# Fitting an antibody to an OmpR/PhoB-type domain

An aspartate near the start of a helix, cradled by an antibody light-chain loop, is the most distinctive residue of this acidic site. The target is a bacterial OmpR/PhoB-type domain-containing protein, and the binder is an antibody Fv. All structures and binding effects here are computed, not measured.

Target: MGFVGADATLPLELTGPHRGLRIDQAARRVFIGGHELIPPLSVAQYRLLELLLDHEGEVVSRDAIVEAVWPEEAAMGVSEQAIDALVRRLRERISAVDPDHRYIVTVRGHGFRLENR

Starting binder: VH: QVQLVQSGAEVKETGESLNISCKVSGNSFISGPISWVRQMPGNGLEWMGRIYLRTGKTNYRPSFQGHVTISADKSTSTAYLQWRSLKASDTAMYYCARLPAGDIIGSGGSSGSDIWGQGTMVTVSS VL: EIVMTQSPLTLPVTPGAPASISCRSSQSLGLRFGKSSLDWYLQKPGQSPQLLIYLVSNRASGVPDRFSGSGSGTDFTLKISRVEAEDVGVYYCMQSLRRPDFGQGTRLEIK

Computed backbone of the complex, before any changes:
């Protein structure tokens, strides 16, 4: 009984050495482990994920998210709630594939951080 | 401690190609972009462009778009600045750097710290 | 692209005297949620640049408290309360929100 459960608690098993979140930028394809995110992320979700991954381990502010995700002419009208909703939708897309790891961490008062596997 | 180590000085002629490198030392991971900064003799600093090692995404200052290529080898944590055909006006000191960004808070060359390579002097004669 | 204009371009200073360097941006550096991404660098003779001040007014690690930054909107200032010989070099402001733009530099010299 002592050996039961370790493998059963990982619903997403890698067949190779890479478990975490990665992107193929040329094809704009997103993977968690060996599993591609399908359907593709929206343009906004992809831009947010790319920003977070490029700054892995650092706190990305809401100003950085606006700059990366929205065109300059729309940026002035972006609410804090719209930013938070975008982050939430991206979290939901990721957790649908790998529910056992919290990839996007909220740092209250500062922004968001990617903690990759 | 993370360091950026650049390739050595270059003496070239106009029309020649050149590839200079910037390696993140010690297999350490560095988040955020590696920027290239030009300093022509007797002049100030000029941001040329950057590359994110994780994704390969690049951004260029428009005046450098098409004249230089910024690339990286993720497996060696090395960024490159390449000219297909050098001009005499390319004579300059070239730095790679992990610059702070005020909208990014945290570790590894982010807000509150910076990392600069030692510079690569490129001399282009006619 | 944001044009960053420094004044003066050359600043001769008597040792022990205060110094002040101005940086003006062609458009506001104000952020919607955070502080302006305005940084100051020093390049000492023969060296790579090094960060002095980030986010307008925060000193980088190891920077003496005689250095201070202030400003908002389009107008920013670096002050040195008492200039020392080791402060000689070229000072650059830089805006660092999305894509960096450097000022043209201020050469600080000892008279």
């Amino acid at each position: 009984m002592g050996f039961v459960g370790a493998d059963a608690t990982l619903p997403l098993e890698l067949t190779g050495p890479h478990r975490g979140l990665r992107i193929d930028q040329a094809a704009r394809r997103v993977f968690i482990g060996g599993h591609e995110l399908i359907p593709p992320l929206s343009v906004a979700q992809y831009r947010l994920l790319e920003l977070l991954l490029d700054h892995e381990g650092e706190v990305v502010s809401r100003d950085a998210i606006v700059e990366a995700v929205w065109p300059e002419e729309a940026a002035m009208g972006v609410s804090e709630q719209a930013i938070d909703a975008l982050v939430r939708r991206l979290r939901e897309r990721i957790s649908a594939v790998d529910p056992d790891h919290r990839y996007i961490v909220t740092v209250r008062g500062h922004g968001f951080r990617l903690e990759n596997r | 401690q993370v360091q950026l180590v650049q390739s050595g000085a270059e003496v070239k002629e106009t029309g020649e190609s050149l590839n200079i490198s910037c390696k993140v030392s010690g297999n350490s991971f560095i988040s955020g972009p590696i920027s290239w900064v030009r300093q022509m003799p007797g002049n100030g600093l000029e941001w040329m462009g950057r590359i994110y090692l994780r994704t390969g995404k690049t951004n260029y200052r428009p005046s450098f778009q098409g004249h230089v290529t910024i690339s990286a080898d993720k497996s060696t944590s090395t960024a490159y600045l390449q000219w297909r055909s050098l001009k005499a006006s390319d004579t300059a000191m070239y730095y790679c750097a992990r610059l702070p960004a005020g909208d990014i808070i945290g570790s590894g060359g982010s807000s509150g710290s910076d990392i600069w390579g030692q510079g690569t002097m490129v001399t282009v004669s006619s | 692209e944001i044009v960053m204009t420094q004044s003066p371009l050359t600043l001769p200073v008597t040792p022990g005297a205060p110094a002040s360097i101005s940086c003006r941006s062609s458009q506001s550096l104000g952020l919607r949620f955070g502080k302006s991404s305005l940084d100051w660098y020093l390049q000492k003779p023969g060296q790579s640049p090094q960060l002095l001040i980030y986010l307008v007014s925060n000193r980088a690690s190891g920077v003496p408290d005689r250095f201070s930054g202030s400003g908002s909107g389009t107008d920013f200032t670096l002050k040195i309360s008492r200039v020392e010989a080791e402060d000689v070099g070229v000072y650059y402001c830089m805006q660092s929100l999305r894509r960096p733009d450097f000022g043209q530099g201020t050469r600080l010299e000892i008279k």

Binder residues carry VH or VL and are numbered sequentially along each chain; unprefixed residues are the target's. Each mutant is compared with the template, the best design so far.

## VH Y52A/R54W/I104H

VH Tyr52 rests on Asp54 and His55, VH Arg54 pairs with Glu56, and VH Ile104 lies against His55, Glu58 and Val60. Is the binder improved by these edits?

It appears not; predicted binding worsens sharply. No reliable pose emerges, so the blame cannot be assigned.

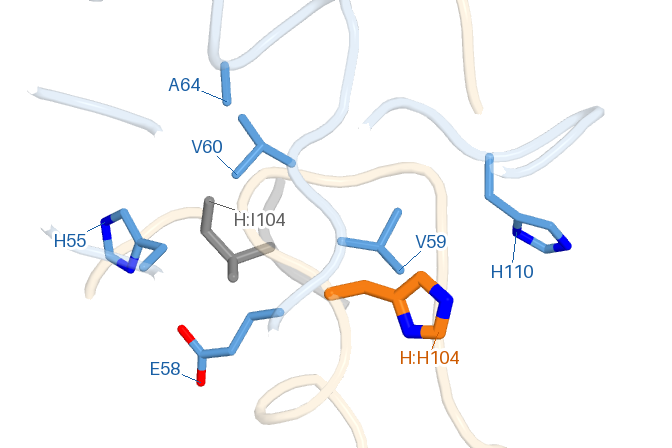
VH I104H near His55, Glu58 and Val60, with the old side chain gray, the new one orange and target residues blue. The close-ups each come from a single predicted structure, whose polar contacts are dashed; only those that persist from model to model count as bonds in the text.

## VL F33L

VL Phe33, in CDR-L1, packs against Arg62, Asp63, Glu80 and Ile83. Would you expect leucine to loosen the hold?

No, it tightens it in the model, and this mutant becomes the template. Leucine only grazes the target, while VH Arg54 and VH Thr55 gain hydrogen bonds. The local contacts do not explain the improvement.

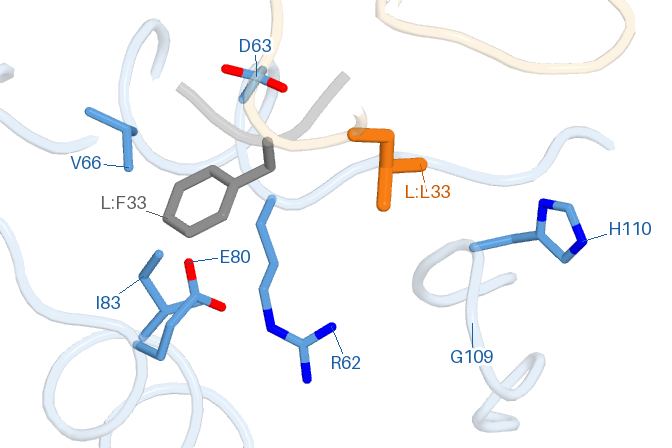
VL F33L near Arg62, Asp63 and Ile83.

## VH R54N

VH Arg54, in CDR-H2, bonds to the Leu53 backbone and forms a salt bridge with Glu56. Up, down, or flat: how does asparagine affect binding?

Far down, by prediction. Asparagine hydrogen-bonds to both partners, but the salt bridge goes and VH Thr55 loses contacts. The charge pair may matter in this template's setting.

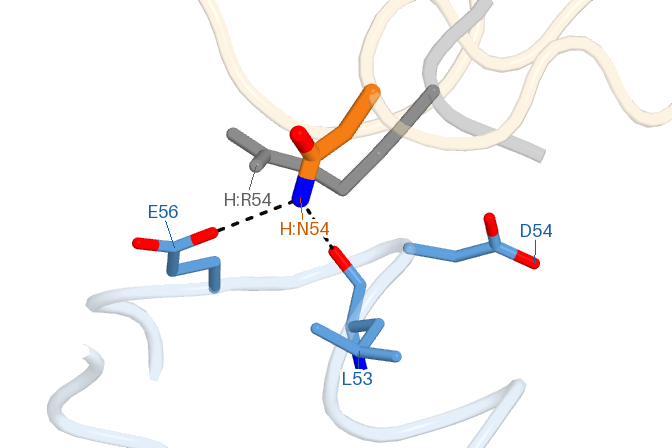
VH R54N beside Leu53 and Glu56.

## VH D103P with VL R32Q/L33F

VH Asp103 bonds to Ser61 through its backbone, VL Arg32 pairs with Glu80, and VL Leu33 makes little contact. Do these edits improve the binder?

It appears not; predicted binding hardly changes, and the template stays. Proline keeps the Ser61 bonds, glutamine gives up the salt bridge, and phenylalanine regains its packing. Gains and losses may cancel.

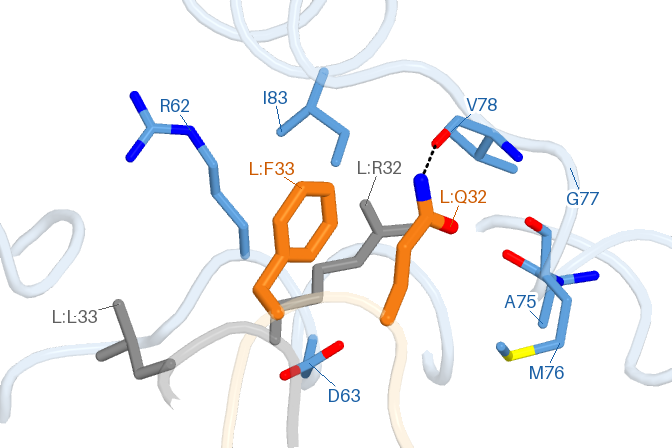
VL R32Q/L33F near Arg62, Asp63, Met76 and Val78.

## VH R54L/I104R/G106D

VH Arg54 pairs with Glu56. In CDR-H3, VH Ile104 covers His55, Glu58 and Val60, and VH Gly106 brushes Glu58. Would you expect these edits to loosen the hold?

Yes, the predicted hold loosens greatly, with no dependable pose. Losing a salt bridge, crowding a charge against Val60 or placing an acid near Glu58 could each contribute.

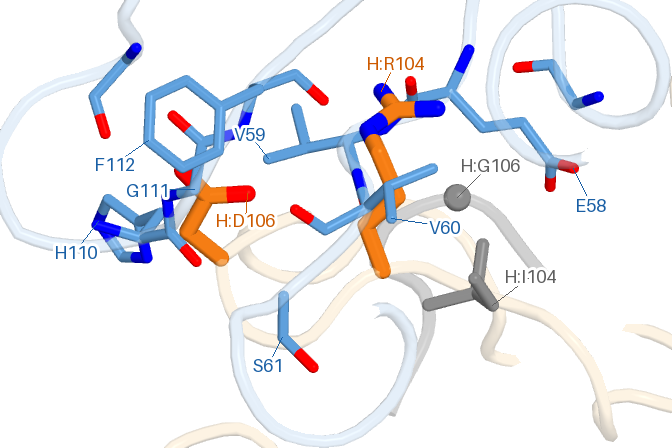
VH I104R/G106D, laid onto the template's pose, near His55, Glu58 and Val60.

## VH P33S with VL L31G/R32G

VH Pro33 skims His55, VL Leu31 packs on Asp63, and VL Arg32 reaches Arg62, Asp63, Val78 and Glu80. Does binding go up, down, or stay flat?

Steeply down in the model. Serine finds no lasting partner, and the glycines retain little beyond a backbone bond to Asp63. Stripping these side chains probably costs both contact and loop rigidity.

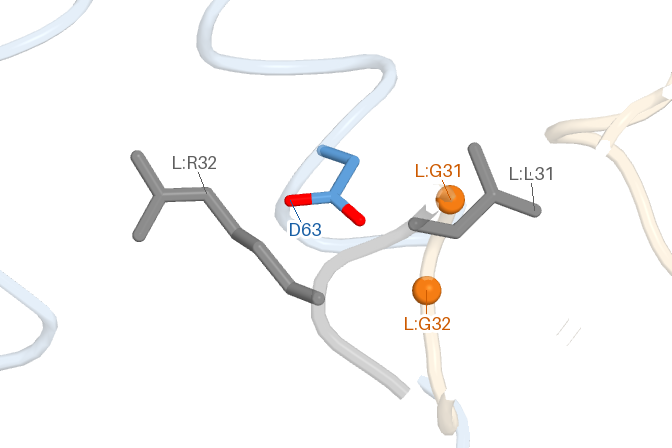
VL L31G/R32G at Asp63, with the old binder laid onto the new pose.

## VH G32Y/R54G/G56R

VH Gly32 shares a backbone hydrogen bond with Asp54, VH Arg54 pairs with Glu56, and VH Gly56 lies just within reach of Gln25. Is the binder improved?

It appears not; predicted binding is far worse, and the pose is unresolved. Replacing two glycines may distort these loops just as the salt bridge disappears.

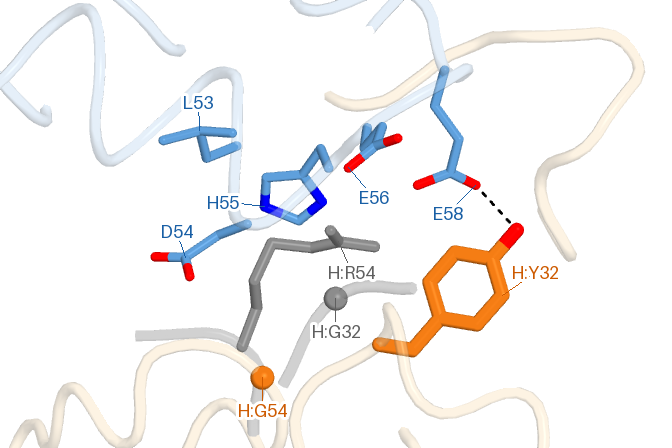
VH G32Y/R54G near Asp54, Glu56 and Glu58.

## VH S31G/I105M with VL R98L

VH Ser31 lightly contacts Asp54, Glu56 and Glu58; VH Ile105 packs on Val59 and His110; VL Arg98 lies against Glu67 and Glu72. Would you expect a looser hold?

Yes, a much looser one is predicted. Without a trustworthy pose the cause is uncertain, though leucine is a poor chemical match for two glutamates.

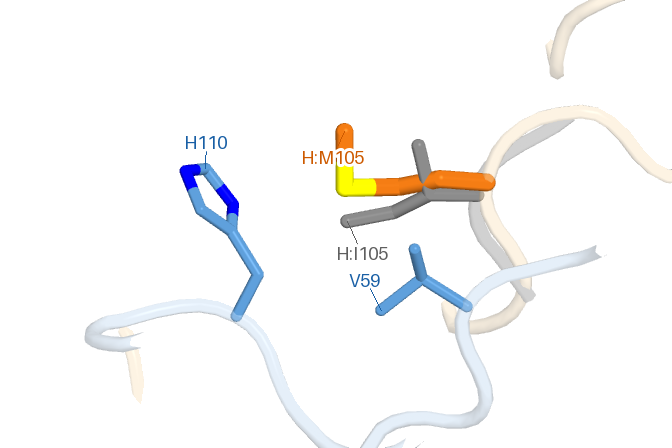
VH I105M beside Val59 and His110.

## VH D103Y with VL L33Y/L97R

VH Asp103 sits against Asp63 and Ala64, VL Leu33 grazes Asp63, and VL Leu97, in CDR-L3, grazes Glu67. Up, down, or flat?

Up, by prediction, making this the template. VH Tyr103 keeps the Ser61 bonds while removing a negative charge. VL Tyr33 packs as phenylalanine did and also bonds to the Val78 and Glu80 backbones. VL Arg97 forms salt bridges with Glu67 and Glu72. Each plausibly helps, but none is isolated.

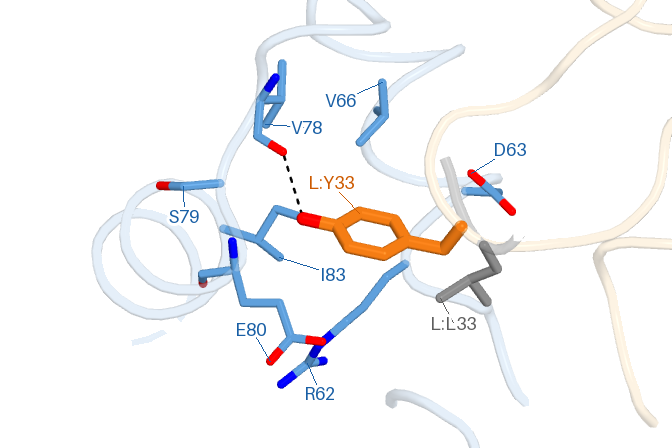
VL L33Y near Arg62, Val78, Glu80 and Ile83, with the old binder laid onto the new pose.

## VL R32Y

VL Arg32 now bonds to Asp63 and the backbones of Met76 and Val78. Does tyrosine improve the binder?

It appears not; computed binding falls sharply. The ring packs on Val66, Ala75 and Met76, but those hydrogen bonds vanish. This loop seems to prefer a flexible hydrogen-bond donor.

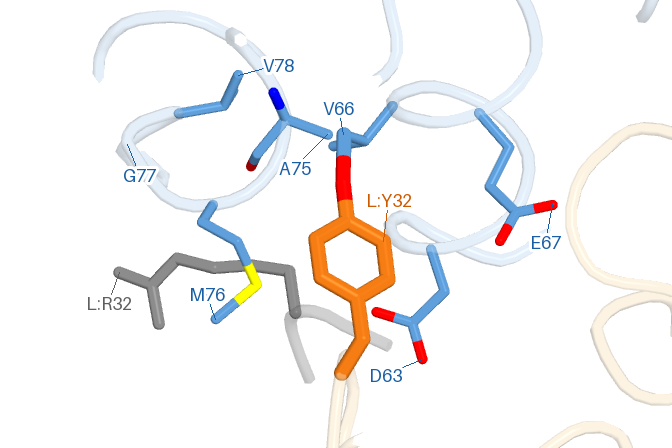
VL R32Y among Val66, Ala75, Met76 and Val78.

## VL G30S/R32Q/L97 reversion (R97L)

VL Gly30 brushes Met76, VL Arg32 bonds to its backbone, and VL Arg97 pairs with Glu67 and Glu72. Would you expect these edits to loosen the hold?

Yes, it loosens greatly in the model. Serine has no stable contact, glutamine lets go of Met76, and leucine forfeits the salt bridges. Since VL R32Q was tolerated in another combination, the lost bridges are a likelier cause.

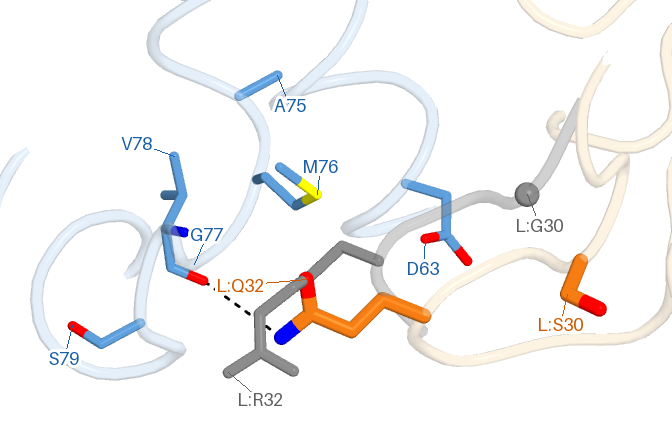
VL G30S/R32Q near Asp63, Met76 and Val78.

## VH G32Y

VH Gly32, in CDR-H1, bonds backbone to backbone with Asp54. With tyrosine alone, is binding up, down, or flat?

Down, the model says. Tyrosine bonds to Glu58 instead, while VH Ser31, VH Arg98 and VH Ser110 all lose that partner. The ring apparently displaces more than it supplies.

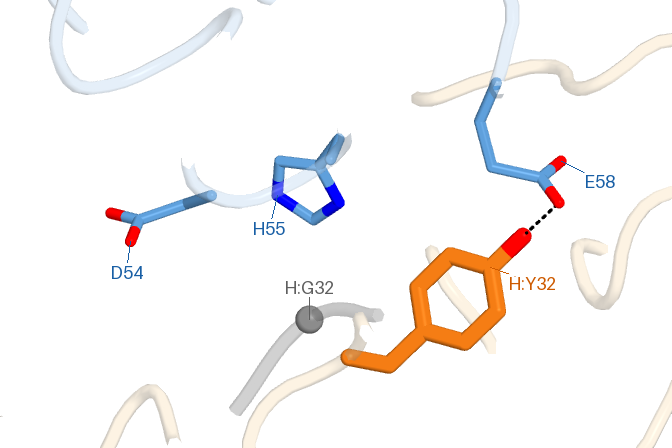
VH G32Y near Asp54, His55 and Glu58.

## VH Y52D/T55S/G106F

VH Tyr52 and VH Thr55 pack on Asp54, the threonine also hydrogen-bonding to it, while VH Gly106 skims Glu58. Is the binder improved?

It appears not; predicted binding is much weaker. Phenylalanine gains a backbone bond to Val59, but aspartate and serine scarcely reach Asp54. Lost packing and an acid facing an acid are plausible causes.

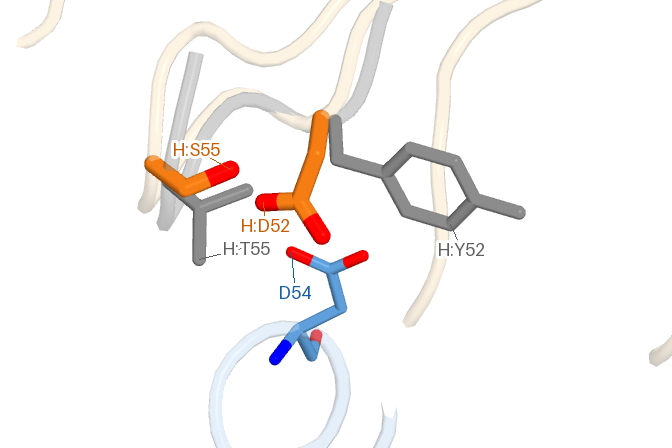
VH Y52D/T55S at Asp54, with the old binder laid onto the new pose.

## VH T55R/R98H/Y103D

VH Thr55 bonds to Asp54, VH Arg98 pairs with Glu58, and VH Tyr103 rests on Ala64. Would you expect a looser hold?

Yes, far looser by prediction. VH Arg55 gains salt bridges with Glu50 and Asp54, but histidine leaves Glu58 and aspartate sits near Glu67. That loss and the like charges may outweigh the gain.

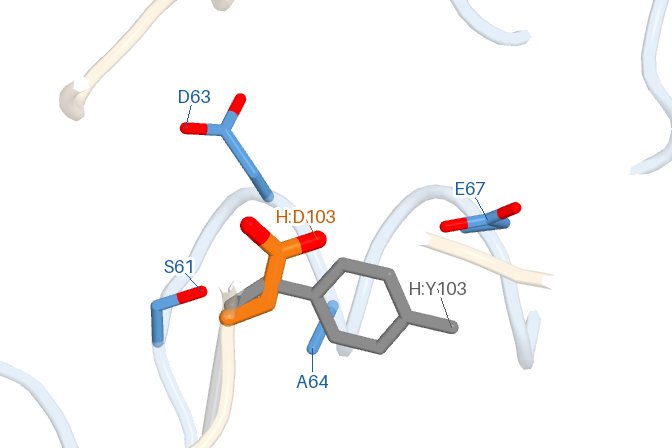
VH Y103D near Ser61, Ala64 and Glu67.

## VH P33E/R54Y with VL R98L

VH Pro33 skims His55, VH Arg54 pairs with Glu56, and VL Arg98 pairs with Glu67 and bonds to the Glu67 and Trp70 backbones. Up, down, or flat?

Far down in the model. Glutamate finds no partner, tyrosine packs on Ile23, Leu53 and Asp54, and leucine merely rests on Glu67. Packing seems a poor substitute for the polar links.

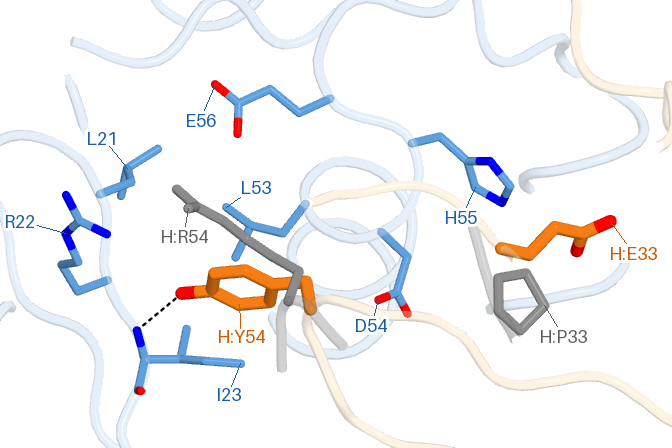
VH P33E/R54Y near Ile23, Leu53, Asp54 and His55.

## VH R54N/K57H/G106M

VH Arg54 pairs with Glu56, VH Lys57 pairs with Glu50 and Asp54, and VH Gly106 hardly contacts Glu58. Is the binder improved?

It appears so; predicted binding strengthens, and the edits are kept. Asparagine bonds to Glu56 and the Leu53 backbone. Histidine packs on Gln25, Glu50 and Asp54 and bonds to Asp54. Methionine bonds backbone to backbone with Val59 and packs on Val59, Ser61 and His110. VH R54N alone hurt an earlier template, so its companions or the changed background probably compensate.

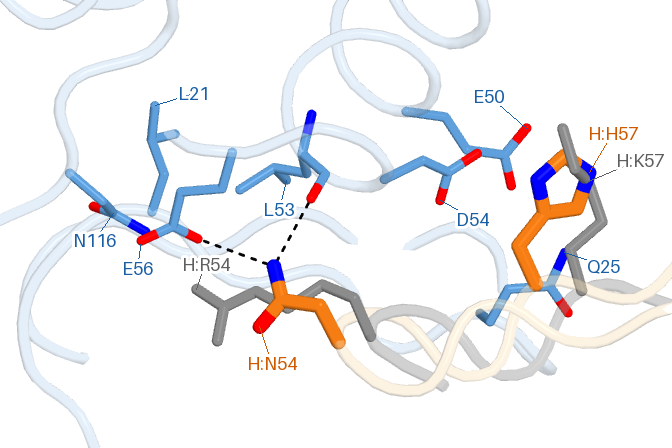
VH R54N/K57H near Gln25, Glu50, Asp54 and Glu56.

## What the target wants

That mutant is the best overall, with a confidently modelled interface and predicted binding far better than the start. It carries VH R54N/K57H/D103Y/G106M and VL F33Y/L97R.

Final binder: VH: QVQLVQSGAEVKETGESLNISCKVSGNSFISGPISWVRQMPGNGLEWMGRIYLNTGHTNYRPSFQGHVTISADKSTSTAYLQWRSLKASDTAMYYCARLPAGYIIMSGGSSGSDIWGQGTMVTVSS VL: EIVMTQSPLTLPVTPGAPASISCRSSQSLGLRYGKSSLDWYLQKPGQSPQLLIYLVSNRASGVPDRFSGSGSGTDFTLKISRVEAEDVGVYYCMQSRRRPDFGQGTRLEIK

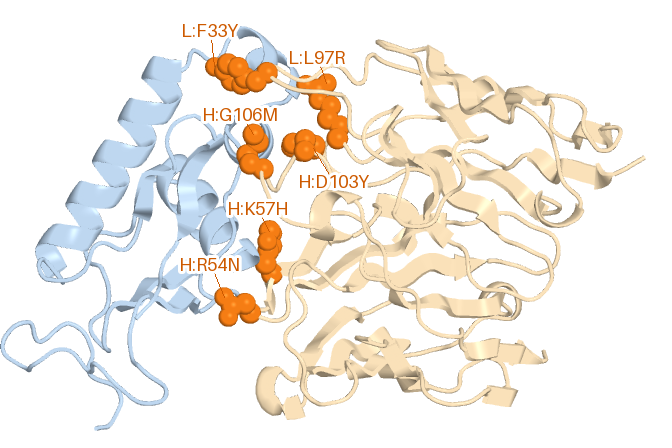
The final complex, target pale blue and binder pale orange, with side chains that differ from the start as orange spheres.

Around Asp63, the predictions favor a CDR-L1 that offers backbone hydrogen bonds, a flexible donor such as VL Arg32, and VL Tyr33 reaching the Val78 and Glu80 backbones. Glu67 and Glu72 suit arginines at VL 97 and 98.

Around Asp54 and Glu56, they favor VH Tyr52 for packing and hydrogen-bonding side chains at VH 54, 55 and 57, which need not all be charged. Along His55 to Ser61, they favor hydrophobic VH Ile104, Ile105 and Met106, with backbone pairing to Val59 and Ser61. Most of these preferences rest on combined edits.

The predictions argue against adding acids near the target's carboxylates, placing a bulky ring at VH 32 or VL 32, and trading the CDR-L3 arginines for leucine.